A binder to this thioredoxin, from an unclassified Spirochaetota bacterium, faced a surface of mixed chemistry. The site, built largely from loops, set aromatic and aliphatic side chains beside polar groups and exposed backbone. Covering the nonpolar parts releases water, but any polar group buried along with them needs a new hydrogen-bonding partner.

Target sequence: MAEIIHTTDSNFESDVSDSDKLVIVDLWAEWCGPCKMIEPIIEDIANQYEDKIKILKLDVDANQETPIKYGVMNIPTLLFFKNGKEVNRVIGAYPKNHLMKIVEEHL

Starting minibinder, 66 residues: GPEEFFRILERVASSPLFRGSSSARFAKNRVELAKNAKSEKERRELLRLFYETQGKDYERLGRKIQ

A model of the two together, with the target as the first chain:
Amino acid sequence: MAEIIHTTDSNFESDVSDSDKLVIVDLWAEWCGPCKMIEPIIEDIANQYEDKIKILKLDVDANQETPIKYGVMNIPTLLFFKNGKEVNRVIGAYPKNHLMKIVEEHL
Amino acid sequence: GPEEFFRILERVASSPLFRGSSSARFAKNRVELAKNAKSEKERRELLRLFYETQGKDYERLGRKIQ
Repeated sequence: MAEIIHTTDSNFESDVSDSDKLVIVDLWAEWCGPCKMIEPIIEDIANQYEDKIKILKLDVDANQETPIKYGVMNIPTLLFFKNGKEVNRVIGAYPKNHLMKIVEEHL
Repeated sequence: GPEEFFRILERVASSPLFRGSSSARFAKNRVELAKNAKSEKERRELLRLFYETQGKDYERLGRKIQ
């Protein structure tokens, strides 16, 4: 299963840039029902793409600086990073096949 | 409907209960987007999309203000 890390505002920039892999950032909050609904989909993707991806989870109630910096105004949002740079984003909850297509476009 | 949901967003955006939270911050953004829509048709479509993505969450949060 791919590495899953609970990141923070202070660790975010190093966590997205410390790897050659596609980094997928799941921005979530406890009050967000759809965020919880996509959690098993994120786990399935972690299982399928193992050593090819890295997953970060960011709680936007505990960490408000990163959402502001990246202009994230809706959750769930997935940010996709390669080599420390954002290469795509998905706003809202989507089926696994939709997310897998985007993952494969950026591997 | 869309007007009822808009009022829930407004209440969450301005409630002291949620002040400083991501839910209030995102609700305020959604209220501003709806207010700045260029037509009533666009405004209703935006509110429908916001409801499809997060409507149940905001209904639950709105009940806590009561």

All structures and outcomes described here were computed, and remain plausible predictions that no measurement has verified.

At the start, the binder's helix 2 laid Phe26 against target Trp31, Val60, Met73 and Ile75, while its Ser22 hydrogen-bonded to target Trp31 and Asp61. Helix 3 gathered further side chains around the same tryptophan. Each design was made from the current lead, the best sequence so far, and compared with it.

## Design 1: F50T and Q54N

The predicted consequence of F50T and Q54N, both in helix 3, was stronger binding. Binder position 50 made no steady target contact as either residue. Binder Gln54 had packed against target Trp31, whereas Asn54 hydrogen-bonded to the backbone of target Ile75. The shorter amide may have been better placed to satisfy that backbone, although the two substitutions were not tested separately. This design became the current lead.

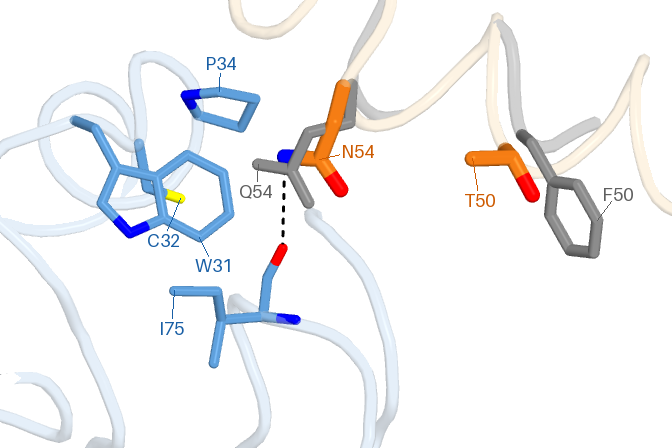
Q54N and F50T near target Trp31, Cys32, Pro34 and Ile75, with old side chains in gray, new ones in orange and target residues in blue. The close-ups each come from a single predicted structure, whose polar contacts are dashed; the description keeps to bonds found in a majority of the models.

## Design 2: R30H

Relative to the current lead, R30H was predicted to favor complex formation. Arg30, in binder helix 2, had hydrogen-bonded to target Asn74. Histidine kept that bond, added one to the backbone of target Met73, and packed against the methionine. A compact ring that can both pack and hydrogen-bond evidently suited this loop.

Elsewhere, binder Phe26 gained contact with target Pro67, binder Leu33 with target Met73, and binder Thr53 with target Asn74, while binder Tyr58 largely withdrew from target Trp31. R30H was carried forward.

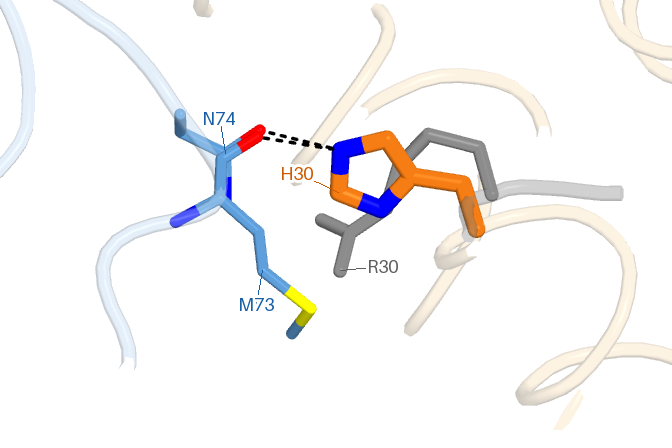
R30H beside target Met73 and Asn74.

## Design 3: T53I

For T53I, the computed verdict was much worse. In helix 3, binder Thr53 had packed against target Asn74. Isoleucine met target Met37 instead, and binder Phe26 lost target Pro67. The changed partners suggested that, in this sequence, the larger side chain was accommodated by a less favorable seating of the binder. The current lead was retained.

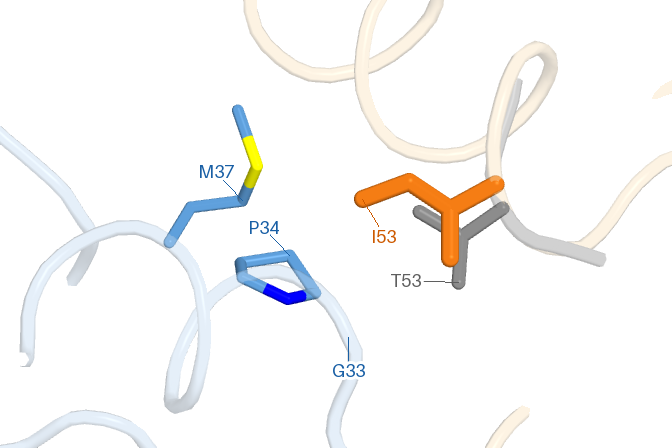
T53I near target Gly33, Pro34 and Met37, with the old binder laid onto the new pose.

## Design 4: L33V, D57V and Y58W

Once L33V, D57V and Y58W were made, the predicted interaction was severely undermined. No reliable binding pose emerged, leaving only the old contacts to interpret. Binder Leu33 had rested on target Met73, and binder Tyr58 had only grazed target Trp31. Binder Asp57 had packed against target Trp31 and Cys32 and hydrogen-bonded to the backbone of target Gly33. Valine cannot make that side-chain bond, a plausible but unisolated cause of the decline.

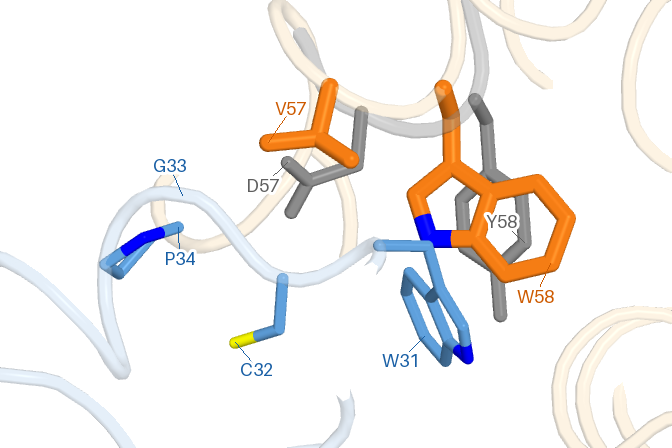
D57V and Y58W laid onto the earlier pose, near target Trp31, Cys32, Gly33 and Pro34.

## Design 5: S23P, R25M and L61F

Together, S23P, R25M and L61F appeared to hurt predicted binding badly. Binder positions 23 and 61 both still packed on target Trp31. Binder Arg25 had hydrogen-bonded to the backbone of target Val60 and packed on target Gln64; methionine gave up the bond and lay across target Gln64, Pro67 and Ile68. Binder Ser21 lost its bond to target Asp61, and binder Asn54 lost the packing it had by then acquired on target Trp31. Proline, lacking a backbone NH, may have disturbed the start of helix 2, but the contacts identified no single cause.

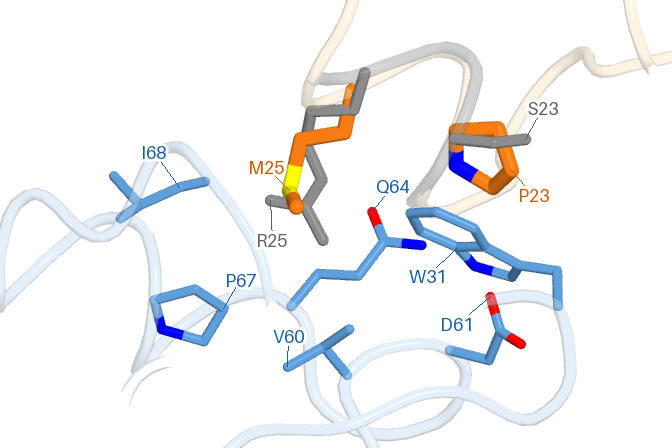
R25M and S23P with target Trp31, Val60, Gln64, Pro67 and Ile68.

## Design 6: S21T, S22K and L61K

The modelled consequence of S21T, S22K and L61K was greatly weakened binding, and the complex could not be placed with confidence. Binder Ser21, in the loop before helix 2, and Ser22 had both hydrogen-bonded to target Asp61, with Ser22 also nestling against target Val60. Although lysine complements aspartate in charge, it may have been too long for this close approach. The other lysine put a charge where binder Leu61 had covered target Trp31.

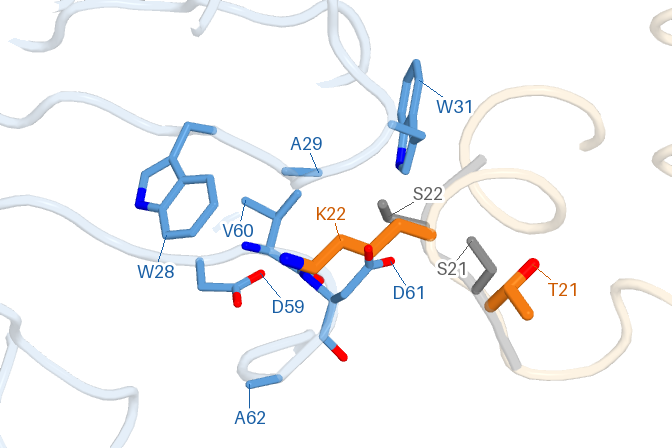
S22K and S21T laid onto the earlier pose, near target Trp31, Val60 and Asp61.

## Design 7: N29F and T50L

Against the current lead, N29F with T50L was predicted to strongly disfavor complex formation. Binder Asn29 had packed on target Met73, while binder Thr50 had made only glancing contact with target Asn74. Aromatic rings often pair well with methionine, but there may have been too little room here. Without a dependable pose, neither substitution could be singled out.

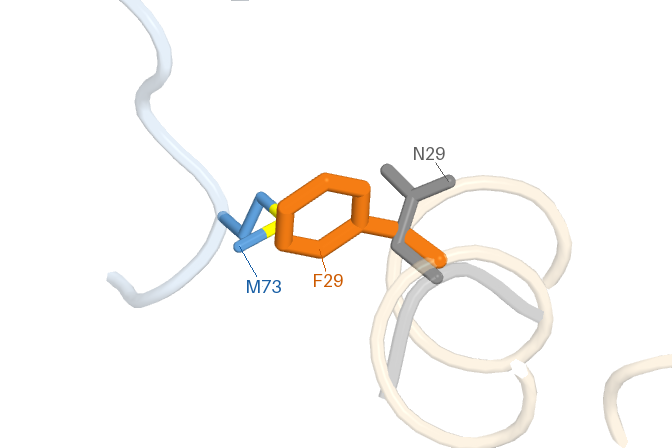
N29F laid onto the earlier pose, beside target Met73.

## Design 8: L61M

For L61M, the computed verdict was essentially no difference. Leucine and methionine at this position in binder helix 3 both packed against target Trp31, suggesting that either nonpolar chain could cover this part of the indole ring. The current lead kept Leu61.

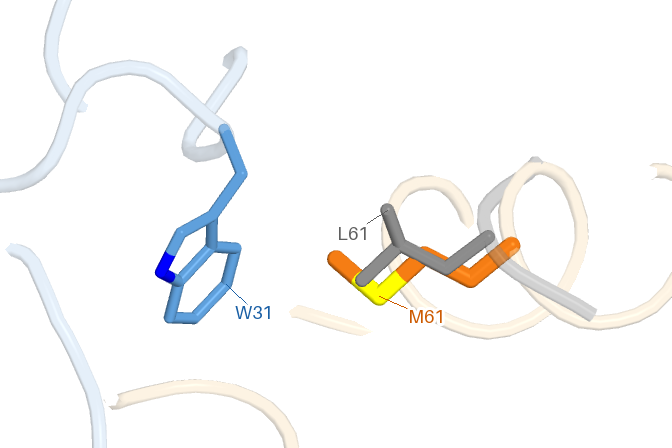
L61M beside target Trp31.

## Design 9: H30V

With H30V in place, the modelled interaction was badly undermined, and no credible pose remained. Binder His30 had packed on target Met73 and hydrogen-bonded to its backbone and to target Asn74. Valine offered nonpolar surface but no side-chain hydrogen bonds. The order of histidine, then arginine, then valine suggested that this loop needed a polar partner.

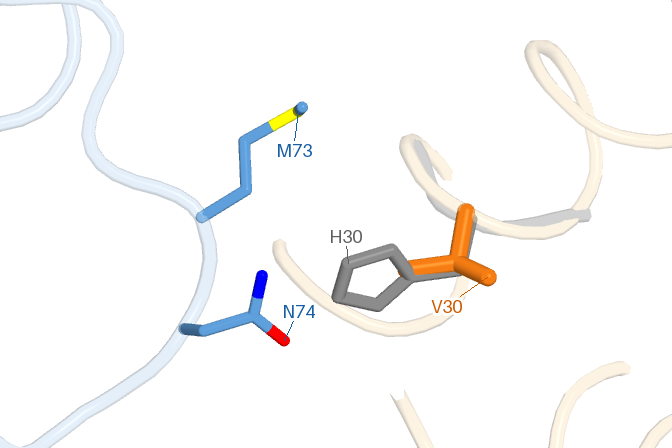
H30V laid onto the earlier pose, beside target Met73 and Asn74.

## Design 10: R25H, F26Y and N54F

The combination of R25H, F26Y and N54F seemed to hurt considerably, yielding no trustworthy predicted complex. Binder Phe26 had occupied the nonpolar patch formed by target Trp31, Val60, Pro67, Met73 and Ile75, where a tyrosine hydroxyl might have been buried without a partner. Phenylalanine could not reproduce the bond from binder Asn54 to the backbone of target Ile75, and histidine had less reach than binder Arg25. Any of these might have contributed.

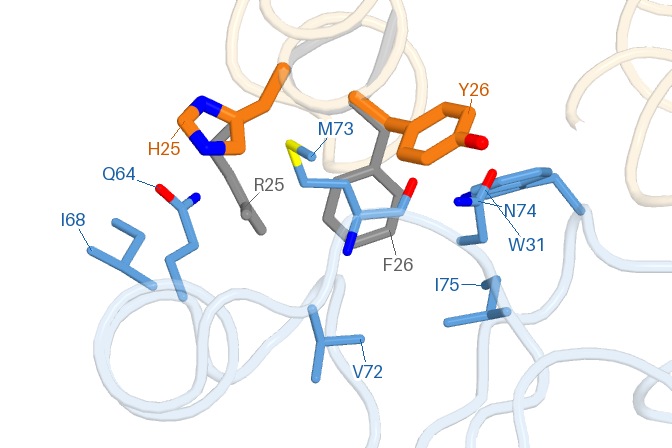
F26Y and R25H laid onto the earlier pose, near target Trp31, Gln64, Ile68, Met73 and Ile75.

## Design 11: S22A

The predicted consequence of S22A was weaker binding. Binder Ala22 still packed on target Val60 and Asp61 and kept its backbone bond to the aspartate, but the serine's side-chain bonds to target Trp31 and Asp61 were gone. Its neighbors also shifted: binder Ser21 released target Asp61, binder Phe26 left target Pro67, and binder Arg25 traded its bond to target Val60 for packing on target Ile68. The hydroxyl therefore appeared to help position this end of helix 2.

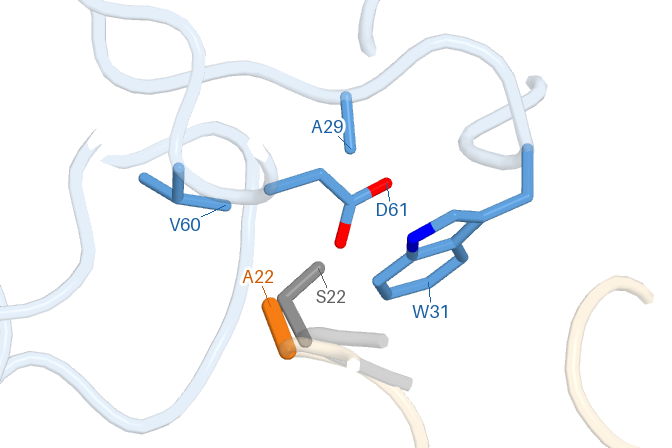
S22A among target Ala29, Trp31, Val60 and Asp61.

## Design 12: S23N and F26S

Compared with the current lead, S23N and F26S were predicted to disfavor the complex heavily, and no pose was convincing. Binder Ser23 had packed on target Trp31, and binder Phe26 had spanned the adjoining nonpolar patch. Replacing the ring with a small polar group probably left that patch uncovered, though the asparagine may have added to the damage.

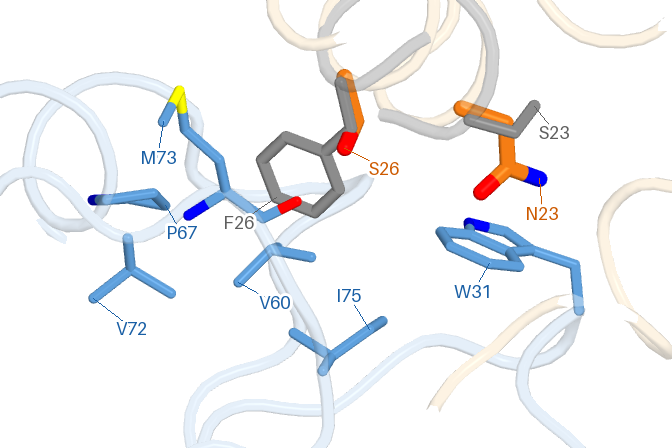
F26S and S23N laid onto the earlier pose, near target Trp31, Val60, Pro67, Met73 and Ile75.

## Design 13: S22T, R25Y and F26L

For S22T, R25Y and F26L, the modelled verdict was far worse. Binder Thr22 hydrogen-bonded to target Asp61, Gln64 and the Val60 backbone, but not to target Trp31 as serine had. Binder Tyr25 packed on target Ile68, abandoning the arginine's contacts. Binder Leu26 retained target Trp31 and Met73 but fell short of Val60, Pro67 and Ile75, and binder Asn54 slipped off the tryptophan. New polar bonds apparently did not offset the thinner packing.

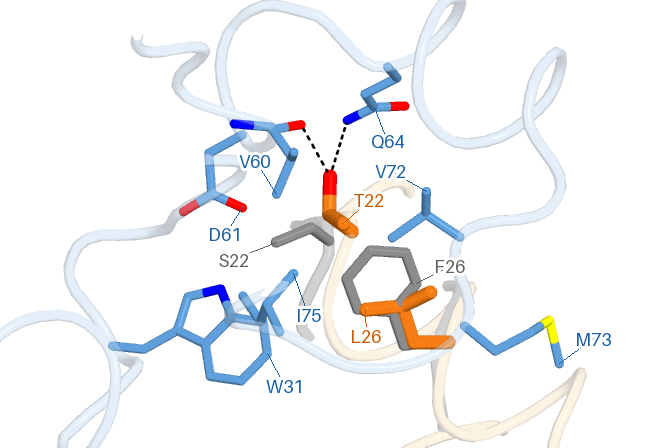
S22T and F26L with target Trp31, Val60, Asp61, Gln64, Met73 and Ile75.

## Design 14: R60I

After R60I, the predicted interaction was sharply undermined, with no well-defined pose. From helix 3, binder Arg60 had hydrogen-bonded to the backbone of target Trp31. Isoleucine has neither the reach nor a side-chain donor, so loss of this bond was a likely explanation.

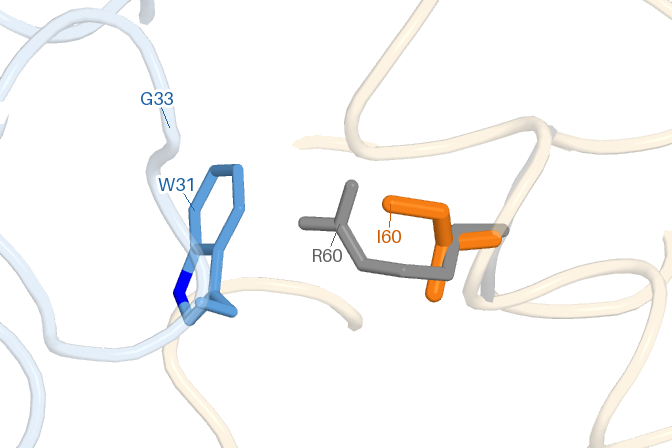
R60I laid onto the earlier pose, near target Trp31 and Gly33.

## Design 15: R25F, F26H and N54S

The R25F, F26H and N54S substitutions seemed to hurt predicted binding greatly, and the binder's placement became uncertain. Histidine put a smaller, polar ring where binder Phe26 had met nonpolar target side chains. Serine may have been too short to replace binder Asn54 at the backbone of target Ile75, and phenylalanine removed the bond from binder Arg25 to target Val60. Their effects could not be separated.

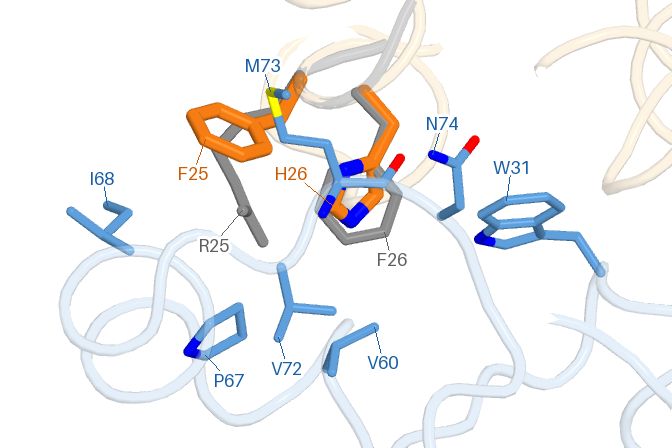
F26H and R25F laid onto the earlier pose, near target Trp31, Val60, Pro67, Ile68 and Met73.

## Design 16: S21M, N54Y and D57W

The computed consequence of S21M, N54Y and D57W was much weaker binding, again without a reliable pose. All replaced small hydrogen-bonding groups: binder Ser21 had engaged target Asp61, while binder Asn54 and Asp57 had engaged the backbone at target Ile75 and Gly33. Large rings on adjacent turns of helix 3 probably crowded the surface around target Trp31 as well.

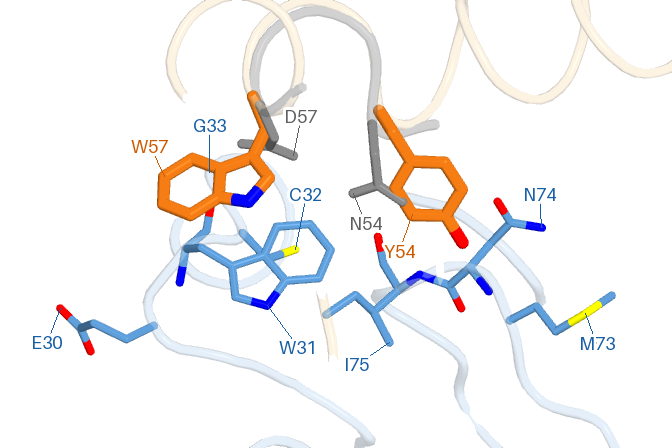
N54Y and D57W laid onto the earlier pose, near target Trp31, Cys32, Gly33 and Ile75.

## Design 17: R25L, L33N and T53I

Relative to the current lead, R25L, L33N and T53I were predicted to favor complex formation. Binder Leu25 gave up the arginine's bond to target Val60 but packed on target Gln64 and Ile68, a helical surface with room for an aliphatic group. Binder Asn33 only brushed target Met73, where leucine had packed, and binder Ser21 lost its bond to target Asp61. Binder Ile53 kept the threonine's contact with target Asn74 and extended to target Gly92.

T53I alone had fared much worse in Design 3, where it met target Met37. The accompanying substitutions may have allowed a different seating, though neither was tested alone. All three were carried forward.

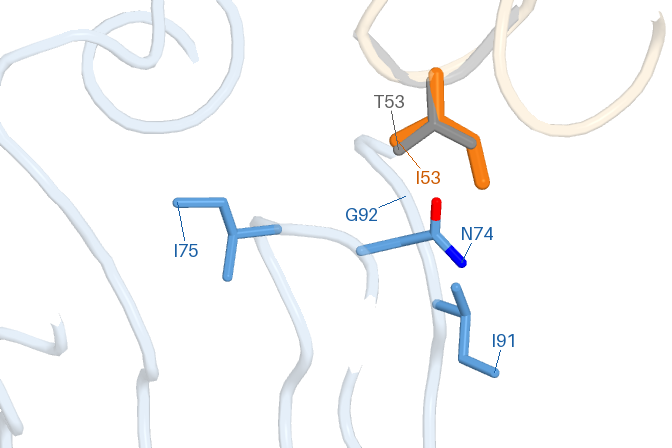
T53I near target Asn74, Ile75, Ile91 and Gly92.

## The resulting binder

Design 17 was the best overall, combining R25L, R30H, L33N, F50T, T53I and Q54N. It was predicted to bind far better than the starting design, through a confidently modelled interface.

Final sequence: GPEEFFRILERVASSPLFRGSSSALFAKNHVENAKNAKSEKERRELLRLTYEINGKDYERLGRKIQ

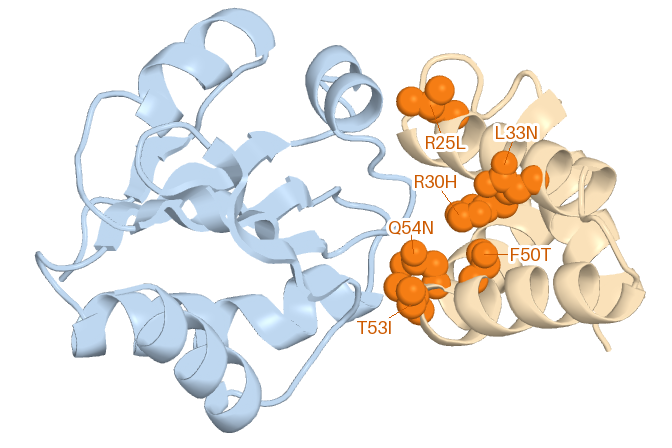
The final complex, with the target in pale blue, the binder in pale orange and side chains that differ from the start as orange spheres.

## What the target wanted

The predictions favored a nonpolar center surrounded by well-fitted hydrogen bonds. Binder Phe26 covered the patch between target Trp31 and Ile75, and every design that replaced it fared much worse, although always alongside other substitutions. Leucine or methionine served at binder position 61 against the tryptophan. Binder Leu25 and Ile53 extended the packing, but were favored only in combination, together with Asn33.

Single substitutions gave the clearest support to three polar binder residues: Ser22, a small hydroxyl for target Trp31 and Asp61; His30, a hydrogen-bonding ring for target Met73 and Asn74; and Arg60, a long donor for the backbone of target Trp31. Binder Asn54 and Asp57 supplied compact partners for other target backbone groups, on less direct evidence. The predictions argued against trading these polar residues for nonpolar ones, against crowding binder positions 29, 54 and 57 with aromatic rings, and against judging a substitution apart from the sequence around it.